Student: The target is the bacterial toxin RelG: MPPAYRVVSTSHFARDYRTLIKRNPQVIPLIEAMIEALRQDPYNRTKQHRIKKLKGLKVGEGQWRIALGDYRIRYDIVGREVVLYTCKLRREAYRR

The starting binder is a nanobody, numbered sequentially along its chain: QVQLVESGGSLVQPGGSLRLSCAASGRTSSLRSIGWFRQAPGKEREFVAAIDLSGGSTNYADSAKGRFTLSRDNTKNTVYLQMNSLKPDDTAVYYCAAVLLVFTFTDPDLAAYWGQGTQVTVSS

The predicted pose of the binder on its target:
Amino acid sequence: MPPAYRVVSTSHFARDYRTLIKRNPQVIPLIEAMIEALRQDPYNRTKQHRIKKLKGLKVGEGQWRIALGDYRIRYDIVGREVVLYTCKLRREAYRR
Amino acid sequence: QVQLVESGGSLVQPGGSLRLSCAASGRTSSLRSIGWFRQAPGKEREFVAAIDLSGGSTNYADSAKGRFTLSRDNTKNTVYLQMNSLKPDDTAVYYCAAVLLVFTFTDPDLAAYWGQGTQVTVSS
Repeated sequence: MPPAYRVVSTSHFARDYRTLIKRNPQVIPLIEAMIEALRQDPYNRTKQHRIKKLKGLKVGEGQWRIALGDYRIRYDIVGREVVLYTCKLRREAYRR
Repeated sequence: QVQLVESGGSLVQPGGSLRLSCAASGRTSSLRSIGWFRQAPGKEREFVAAIDLSGGSTNYADSAKGRFTLSRDNTKNTVYLQMNSLKPDDTAVYYCAAVLLVFTFTDPDLAAYWGQGTQVTVSS
């Protein structure tokens, strides 16, 4: 079995997370599920996840996006680490 | 997904000792750390101590260093806070909390799961 990726938060992701769970703590299991998917398959090699690579972005800006329900996480992959940048409700994810 | 249950809060005299327990049940594989926060009347909730579930390393607030010891019983999924040399300033509701694997901060606003709290009162 390939080793899991180490998933880490930025301060921006932590702020987004704090806002979301304050409004609706039921989002926590959805965020946990997305994080687990990223630990195992951040490139979506299994094609089992709602993951896409966004165009026109650099590493450090969150080139990747995973979706579950109405929520989106933006992230980058650097070696064996997945760095989380944002976590937003779909309607709020229109803004950078 | 995770339930946290505190116990052990009591009334003690200054200089006394008390041991708090936090029993975790459910799916704990998504957690980075379990620890303790406290809230005195009229004050914000503040970090006390936390233990990393993967390596067992501990982290203490300055107010707790040298007096409080955090430990874990791996067989029971339980975290203990041994509090010695208690002072009236330690009077607070003590909350057990758990933080998701991705976080490295001790900010109470990042905790995913909270217990209901246990009252510790230190008075002469």

Tutor: Every structure and outcome here is computed rather than measured, with each swap's effect inferred from how its predicted interface is rated.

Student: In the first trial, is binding predicted to get worse or better with p.Tyr113Arg in CDR3?

Tutor: Far worse, most likely. Binder Tyr113 hydrogen-bonds to target Glu32. Arginine might seem a natural partner for that acid, but the variant yields no reliable pose, so the starting design remains the incumbent.

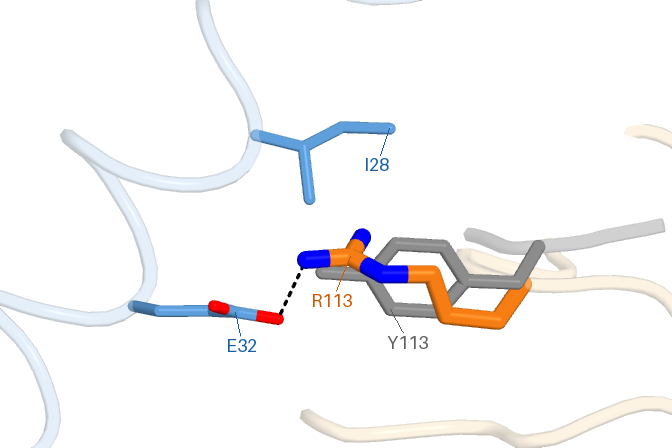
The p.Tyr113Arg swap near target Ile28 and Glu32, with the old side chain gray, the new one orange and target residues blue. Only one of the repeated predictions is pictured each time, with dashes for its possible hydrogen bonds; the description keeps to bonds found in a majority of the models.

Student: Is predicted binding preserved, improved or reduced following p.Leu110His, also in CDR3?

Tutor: Sharply reduced. Binder Leu110 rests against Ala14, Tyr17 and Arg18 on a target helix. With histidine the binder cannot be placed confidently; a polar ring may suit that patch poorly.

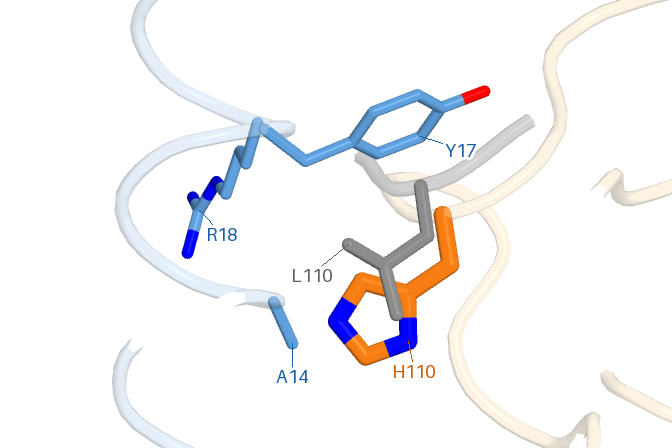
The p.Leu110His swap beside target Ala14, Tyr17 and Arg18.

Student: Would p.Leu110Val hurt the binder's grip?

Tutor: Yes, it is predicted to weaken binding, and the pose is again uncertain. Valine is hydrophobic but shorter, so it may not reach across leucine's patch.

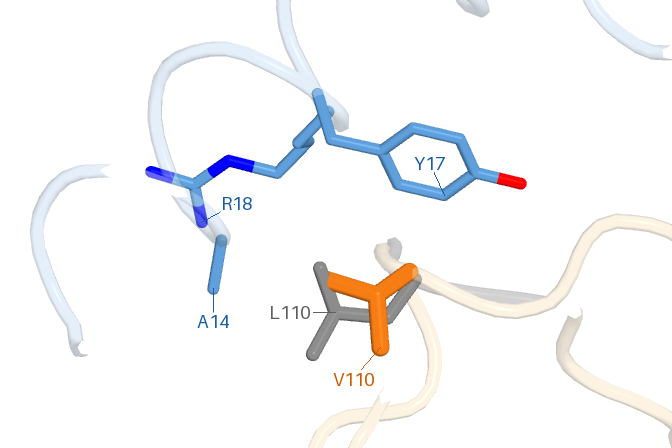
The p.Leu110Val swap beside target Ala14, Tyr17 and Arg18.

Student: What is the expected effect of p.Leu101Phe in CDR3?

Tutor: It is expected to enhance binding, and becomes the incumbent. Leucine only grazes target Val7 and Arg39, whereas phenylalanine nestles against Ser9, Phe13 and Tyr17, plausibly filling a hydrophobic hollow between strand and helix. Neighbors adjust too: binder Val102 trades packing on target Ser9 for Arg6 and adds a backbone hydrogen bond to Val7, while binder Leu100 leaves target Tyr17.

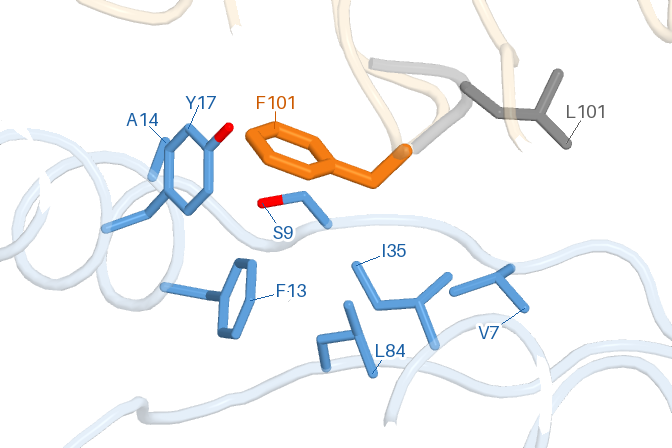
The p.Leu101Phe swap among target Val7, Ser9, Phe13, Tyr17 and Ile35.

Student: How is modelled binding affected by p.Phe103Ile in CDR3?

Tutor: Positively, so it joins Phe101 in the incumbent. Phenylalanine touches target Ser9, Ser11 and Ala14; isoleucine keeps only Ser9. Meanwhile, binder Asp109 gains a salt bridge to target Lys22. Perhaps the smaller side chain lets the loop settle better.

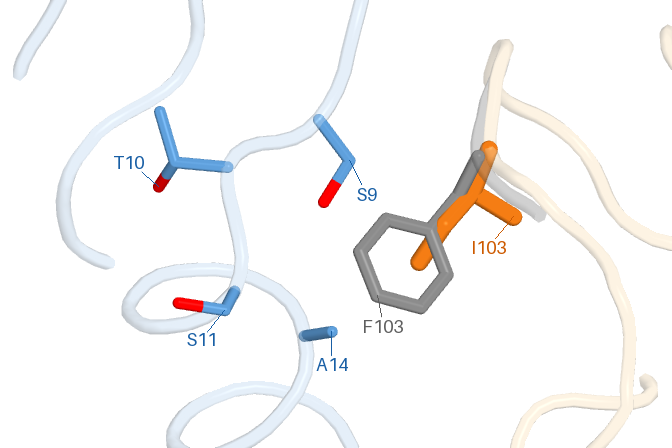
The p.Phe103Ile swap near target Ser9, Ser11 and Ala14.

Student: Does predicted binding get worse or better with p.Phe101His?

Tutor: Much worse, most likely. The incumbent's Phe101 sits against target Ser9, Phe13, Tyr17 and Ile35, while histidine gives no trustworthy pose. Its polar nitrogens are probably unwelcome in such oily surroundings.

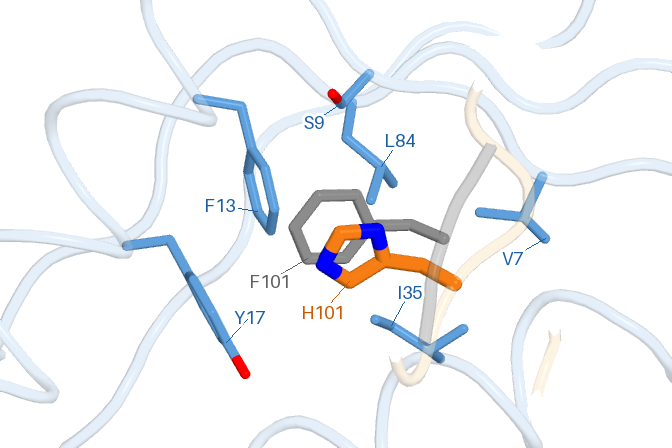
The p.Phe101His swap among target Ser9, Phe13, Tyr17 and Ile35.

Student: Is binding expected to be preserved, improved or reduced following p.Leu110Phe?

Tutor: Reduced. The ring keeps target Ala14 and Arg18 but loses Tyr17, and binder Ile103 comes off target Ser9. A new salt bridge from binder Arg27 to target Glu32 does not compensate. The ring may be the wrong shape here.

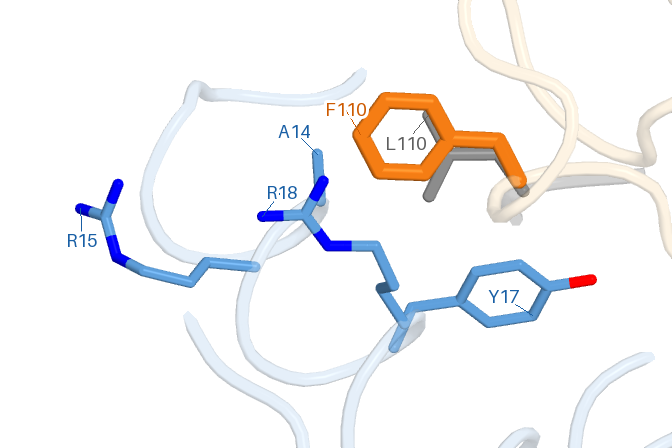
The p.Leu110Phe swap beside target Ala14, Tyr17 and Arg18.

Student: Would p.Phe101Ile hurt the grip?

Tutor: No, predicted binding holds about steady, and the incumbent stays. Isoleucine keeps target Tyr17 and Ile35 and exchanges Ser9 and Phe13 for Glu32. Another hydrophobic side chain seems acceptable, though the binder adopts a different pose, so this is no simple replacement.

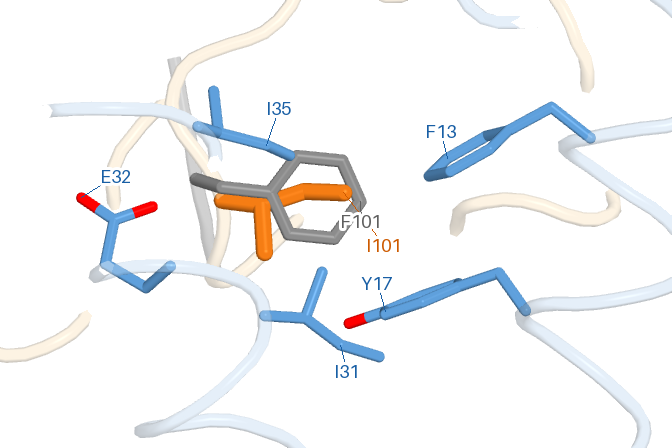
The p.Phe101Ile swap, with the old binder laid onto the new pose, near target Phe13, Tyr17, Glu32 and Ile35.

Student: What effect is expected from p.Asp109His in CDR3?

Tutor: Essentially none, so Asp109 stays. Aspartate leans on target Arg18 and Lys22, forming a salt bridge with the lysine. Histidine gives up Lys22 but touches and hydrogen-bonds to Arg18, and binder Ala112 picks up target Ile28. The bridge appears replaceable.

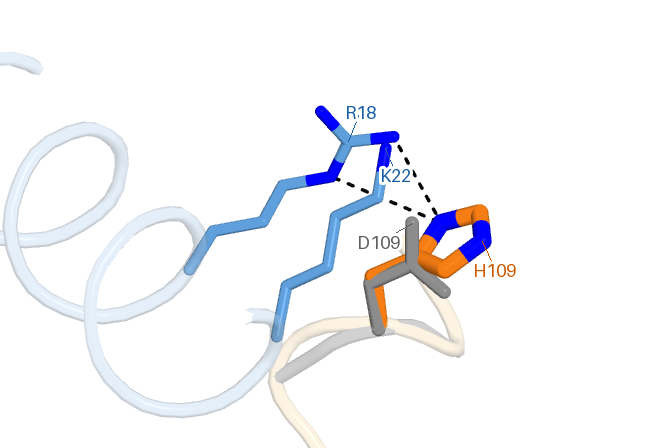
The p.Asp109His swap beside target Arg18 and Lys22.

Student: How is modelled binding affected by p.Val102Thr in CDR3?

Tutor: Negatively. Valine lies along target Arg6, Val7 and Val8, with backbone hydrogen bonds to Val7 and Ser9. Threonine keeps those bonds and adds one to the Val7 backbone, but packs only against Val8. The extra bond apparently cannot repay the lost nonpolar contact.

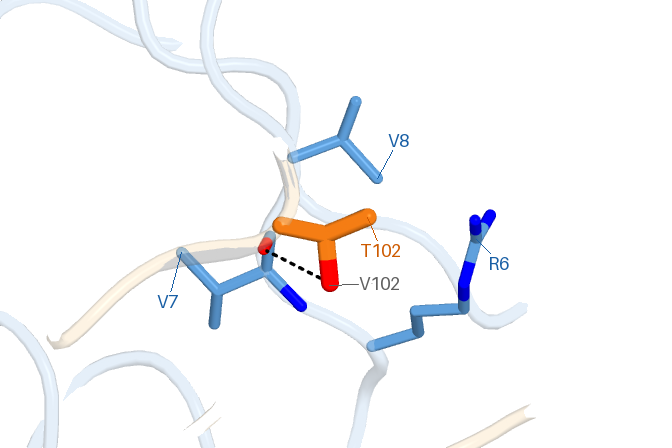
The p.Val102Thr swap along target Arg6, Val7 and Val8.

Student: Is the prediction worse or better with p.Leu110Tyr?

Tutor: Far worse. Like phenylalanine, tyrosine retains target Ala14 and Arg18, loses Tyr17, and costs binder Ile103 its contact with target Ser9. Those shared losses do not explain why tyrosine fares worse still.

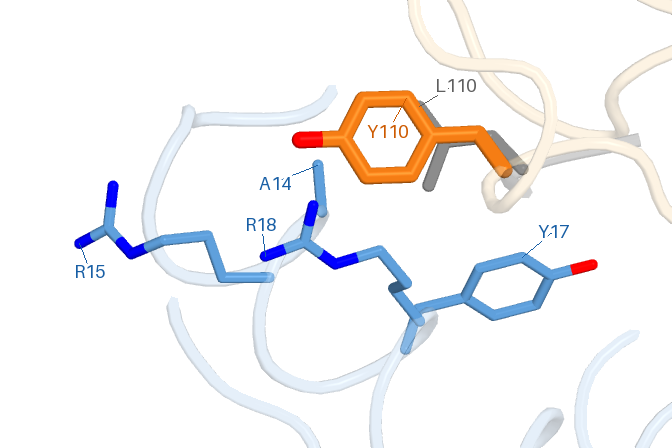
The p.Leu110Tyr swap beside target Ala14, Tyr17 and Arg18.

Student: Is predicted binding preserved, improved or reduced following p.Phe101Tyr?

Tutor: Greatly reduced. Tyrosine holds target Ser9 and Phe13 but loses Tyr17 and Ile35, and binder Val102 stops packing against target Val7. The hollow seems unable to accommodate the added hydroxyl, echoing histidine's result.

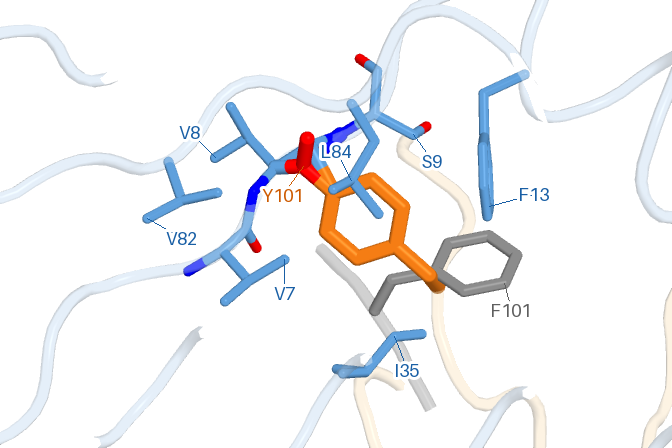
The p.Phe101Tyr swap among target Val7, Ser9, Phe13 and Ile35.

Student: Would p.Leu110Met hurt the grip?

Tutor: Yes, it is predicted to weaken binding greatly. Methionine still meets target Ala14, Tyr17 and Arg18, so the local contacts do not explain it. Farther away, binder Val102 loses its packing on target Arg6 and Val7 and its backbone bond to Val7, while binder Arg32 nears the like-charged target Arg6. Leucine's shape may help position the whole loop.

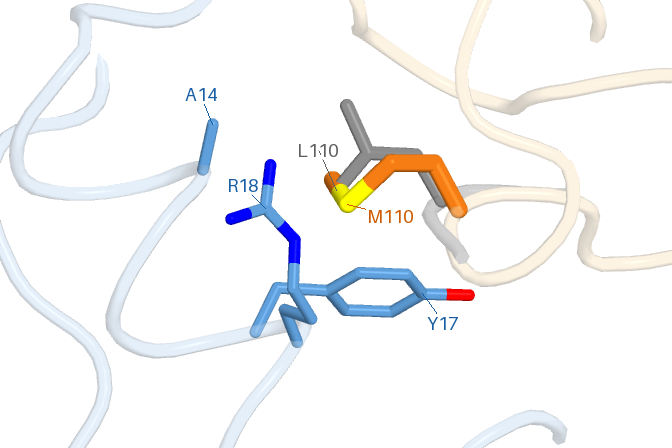
The p.Leu110Met swap beside target Ala14, Tyr17 and Arg18.

Student: What is the expected effect of p.Arg32Gln in CDR1?

Tutor: It is expected to enhance binding, and joins Phe101 and Ile103 in the incumbent. Binder Arg32 sits close to target Arg39, positive against positive. Neutral glutamine only brushes that residue, and binder Ser54 now presses against target Arg6. Relief of repulsion is the likely reason.

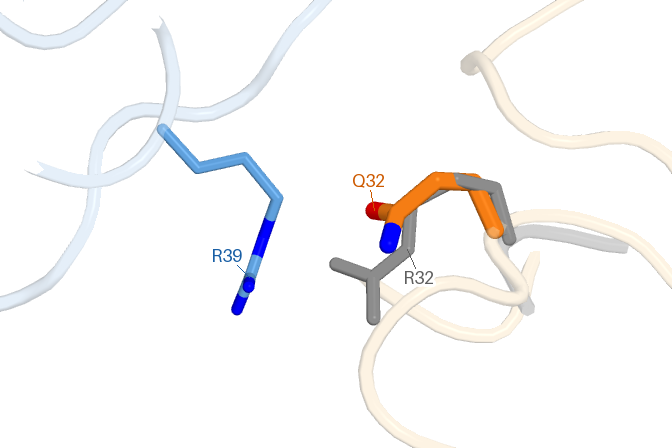
The p.Arg32Gln swap near target Arg39.

Student: How is modelled binding affected by p.Tyr113His?

Tutor: Negatively, so tyrosine stays. It both lies against target Glu32 and hydrogen-bonds to it, whereas the smaller, more polar histidine hardly reaches it. A contact gained between binder Leu110 and target Arg18 does not offset the change.

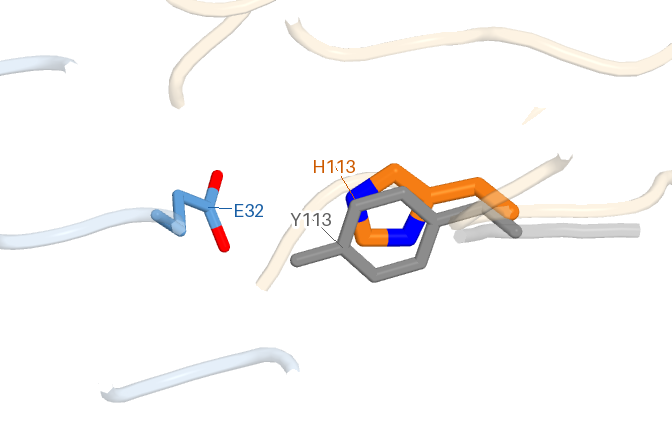
The p.Tyr113His swap near target Glu32.

Student: Does predicted binding get worse or better with p.Phe101Asp?

Tutor: Far worse, most likely. Phenylalanine's fit against target Ser9, Phe13, Tyr17 and Ile35 gives way to no dependable pose. Burying a small charged group there would strip away its water and leave the hollow underfilled.

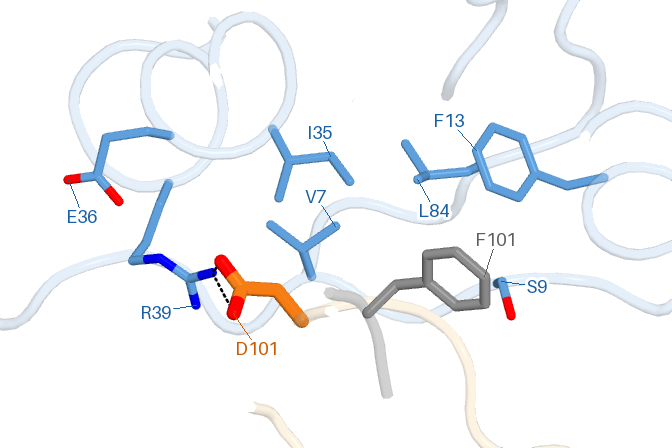
The p.Phe101Asp swap among target Ser9, Phe13 and Ile35.

Student: Is binding expected to be preserved, improved or reduced following p.Asp52Glu in CDR2?

Tutor: Roughly preserved, and Asp52 stays. Either acid forms a salt bridge with target Arg6, although with the longer one binder Ser54 loses its hydrogen bond and packing there. The charge may matter more than the exact reach.

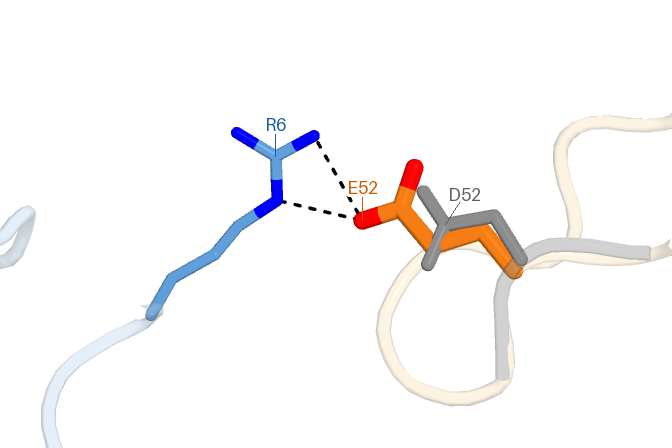
The p.Asp52Glu swap beside target Arg6.

Student: Would p.Leu110Pro hurt the grip?

Tutor: Yes, severely, by the prediction. In this incumbent leucine rests on target Ala14; proline merely skims Tyr17. Despite some gains elsewhere, binder Asp107 loses its salt bridge to target Arg18, binder Ser54 its hydrogen bond to target Arg6, and binder Val102 its packing on target Val7. Proline's constrained backbone may distort the loop.

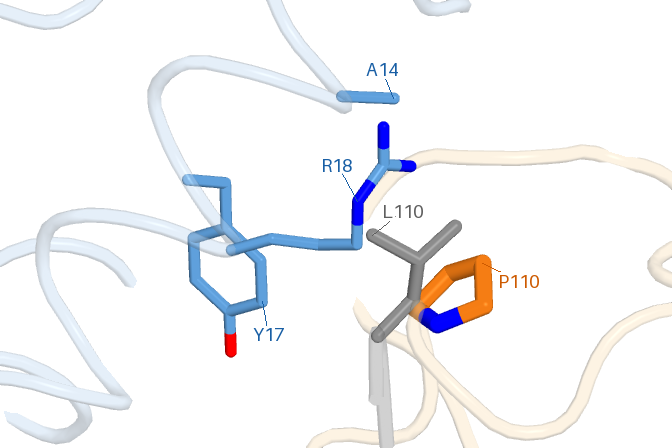
The p.Leu110Pro swap beside target Ala14, Tyr17 and Arg18.

Student: What effect is expected from p.Tyr113Phe?

Tutor: Little or none, so the incumbent stands. Phenylalanine loses the hydrogen bond to target Glu32 and scarcely touches it, suggesting that bond is dispensable. Histidine loses the same contacts yet fares worse, so they do not explain the difference. A large, uncharged aromatic ring may be what counts.

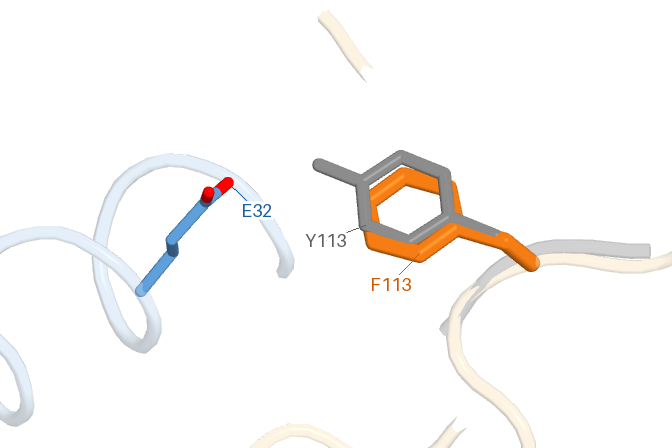
The p.Tyr113Phe swap near target Glu32.

Student: Which design is best overall?

Tutor: The one carrying p.Leu101Phe, p.Phe103Ile and p.Arg32Gln. It is predicted to bind far better than the start, with a confidently modelled interface: QVQLVESGGSLVQPGGSLRLSCAASGRTSSLQSIGWFRQAPGKEREFVAAIDLSGGSTNYADSAKGRFTLSRDNTKNTVYLQMNSLKPDDTAVYYCAAVLFVITFTDPDLAAYWGQGTQVTVSS

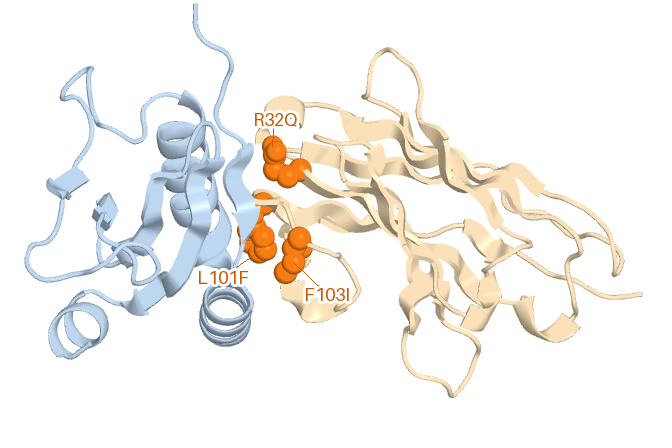
The whole final complex, with the target pale blue, the binder pale orange and the side chains that differ from the start as orange spheres.

Student: What does this target want from a binder?

Tutor: The predictions favor a hydrophobic core supplied by CDR3. Binder position 101 wants a nonpolar side chain: phenylalanine fits against target Ser9, Phe13, Tyr17 and Ile35, and isoleucine does about as well in another pose. At binder 102, valine combines packing with backbone bonds to the target strand. Isoleucine beats phenylalanine at 103, and leucine at 110, against the target helix, beats every alternative tried.

Around that core, the favored design pairs binder Asp52 with target Arg6, binder Asp107 with target Arg18, and binder Asp109 with target Lys22, though that last bridge is replaceable. Binder 113, beside target Glu32, suits tyrosine or phenylalanine, and binder 32 does better with neutral glutamine.

On the binder, the predictions advise against polar or charged groups at 101, threonine at 102, reshaping Leu110, arginine or histidine at 113, and a positive charge facing target Arg39.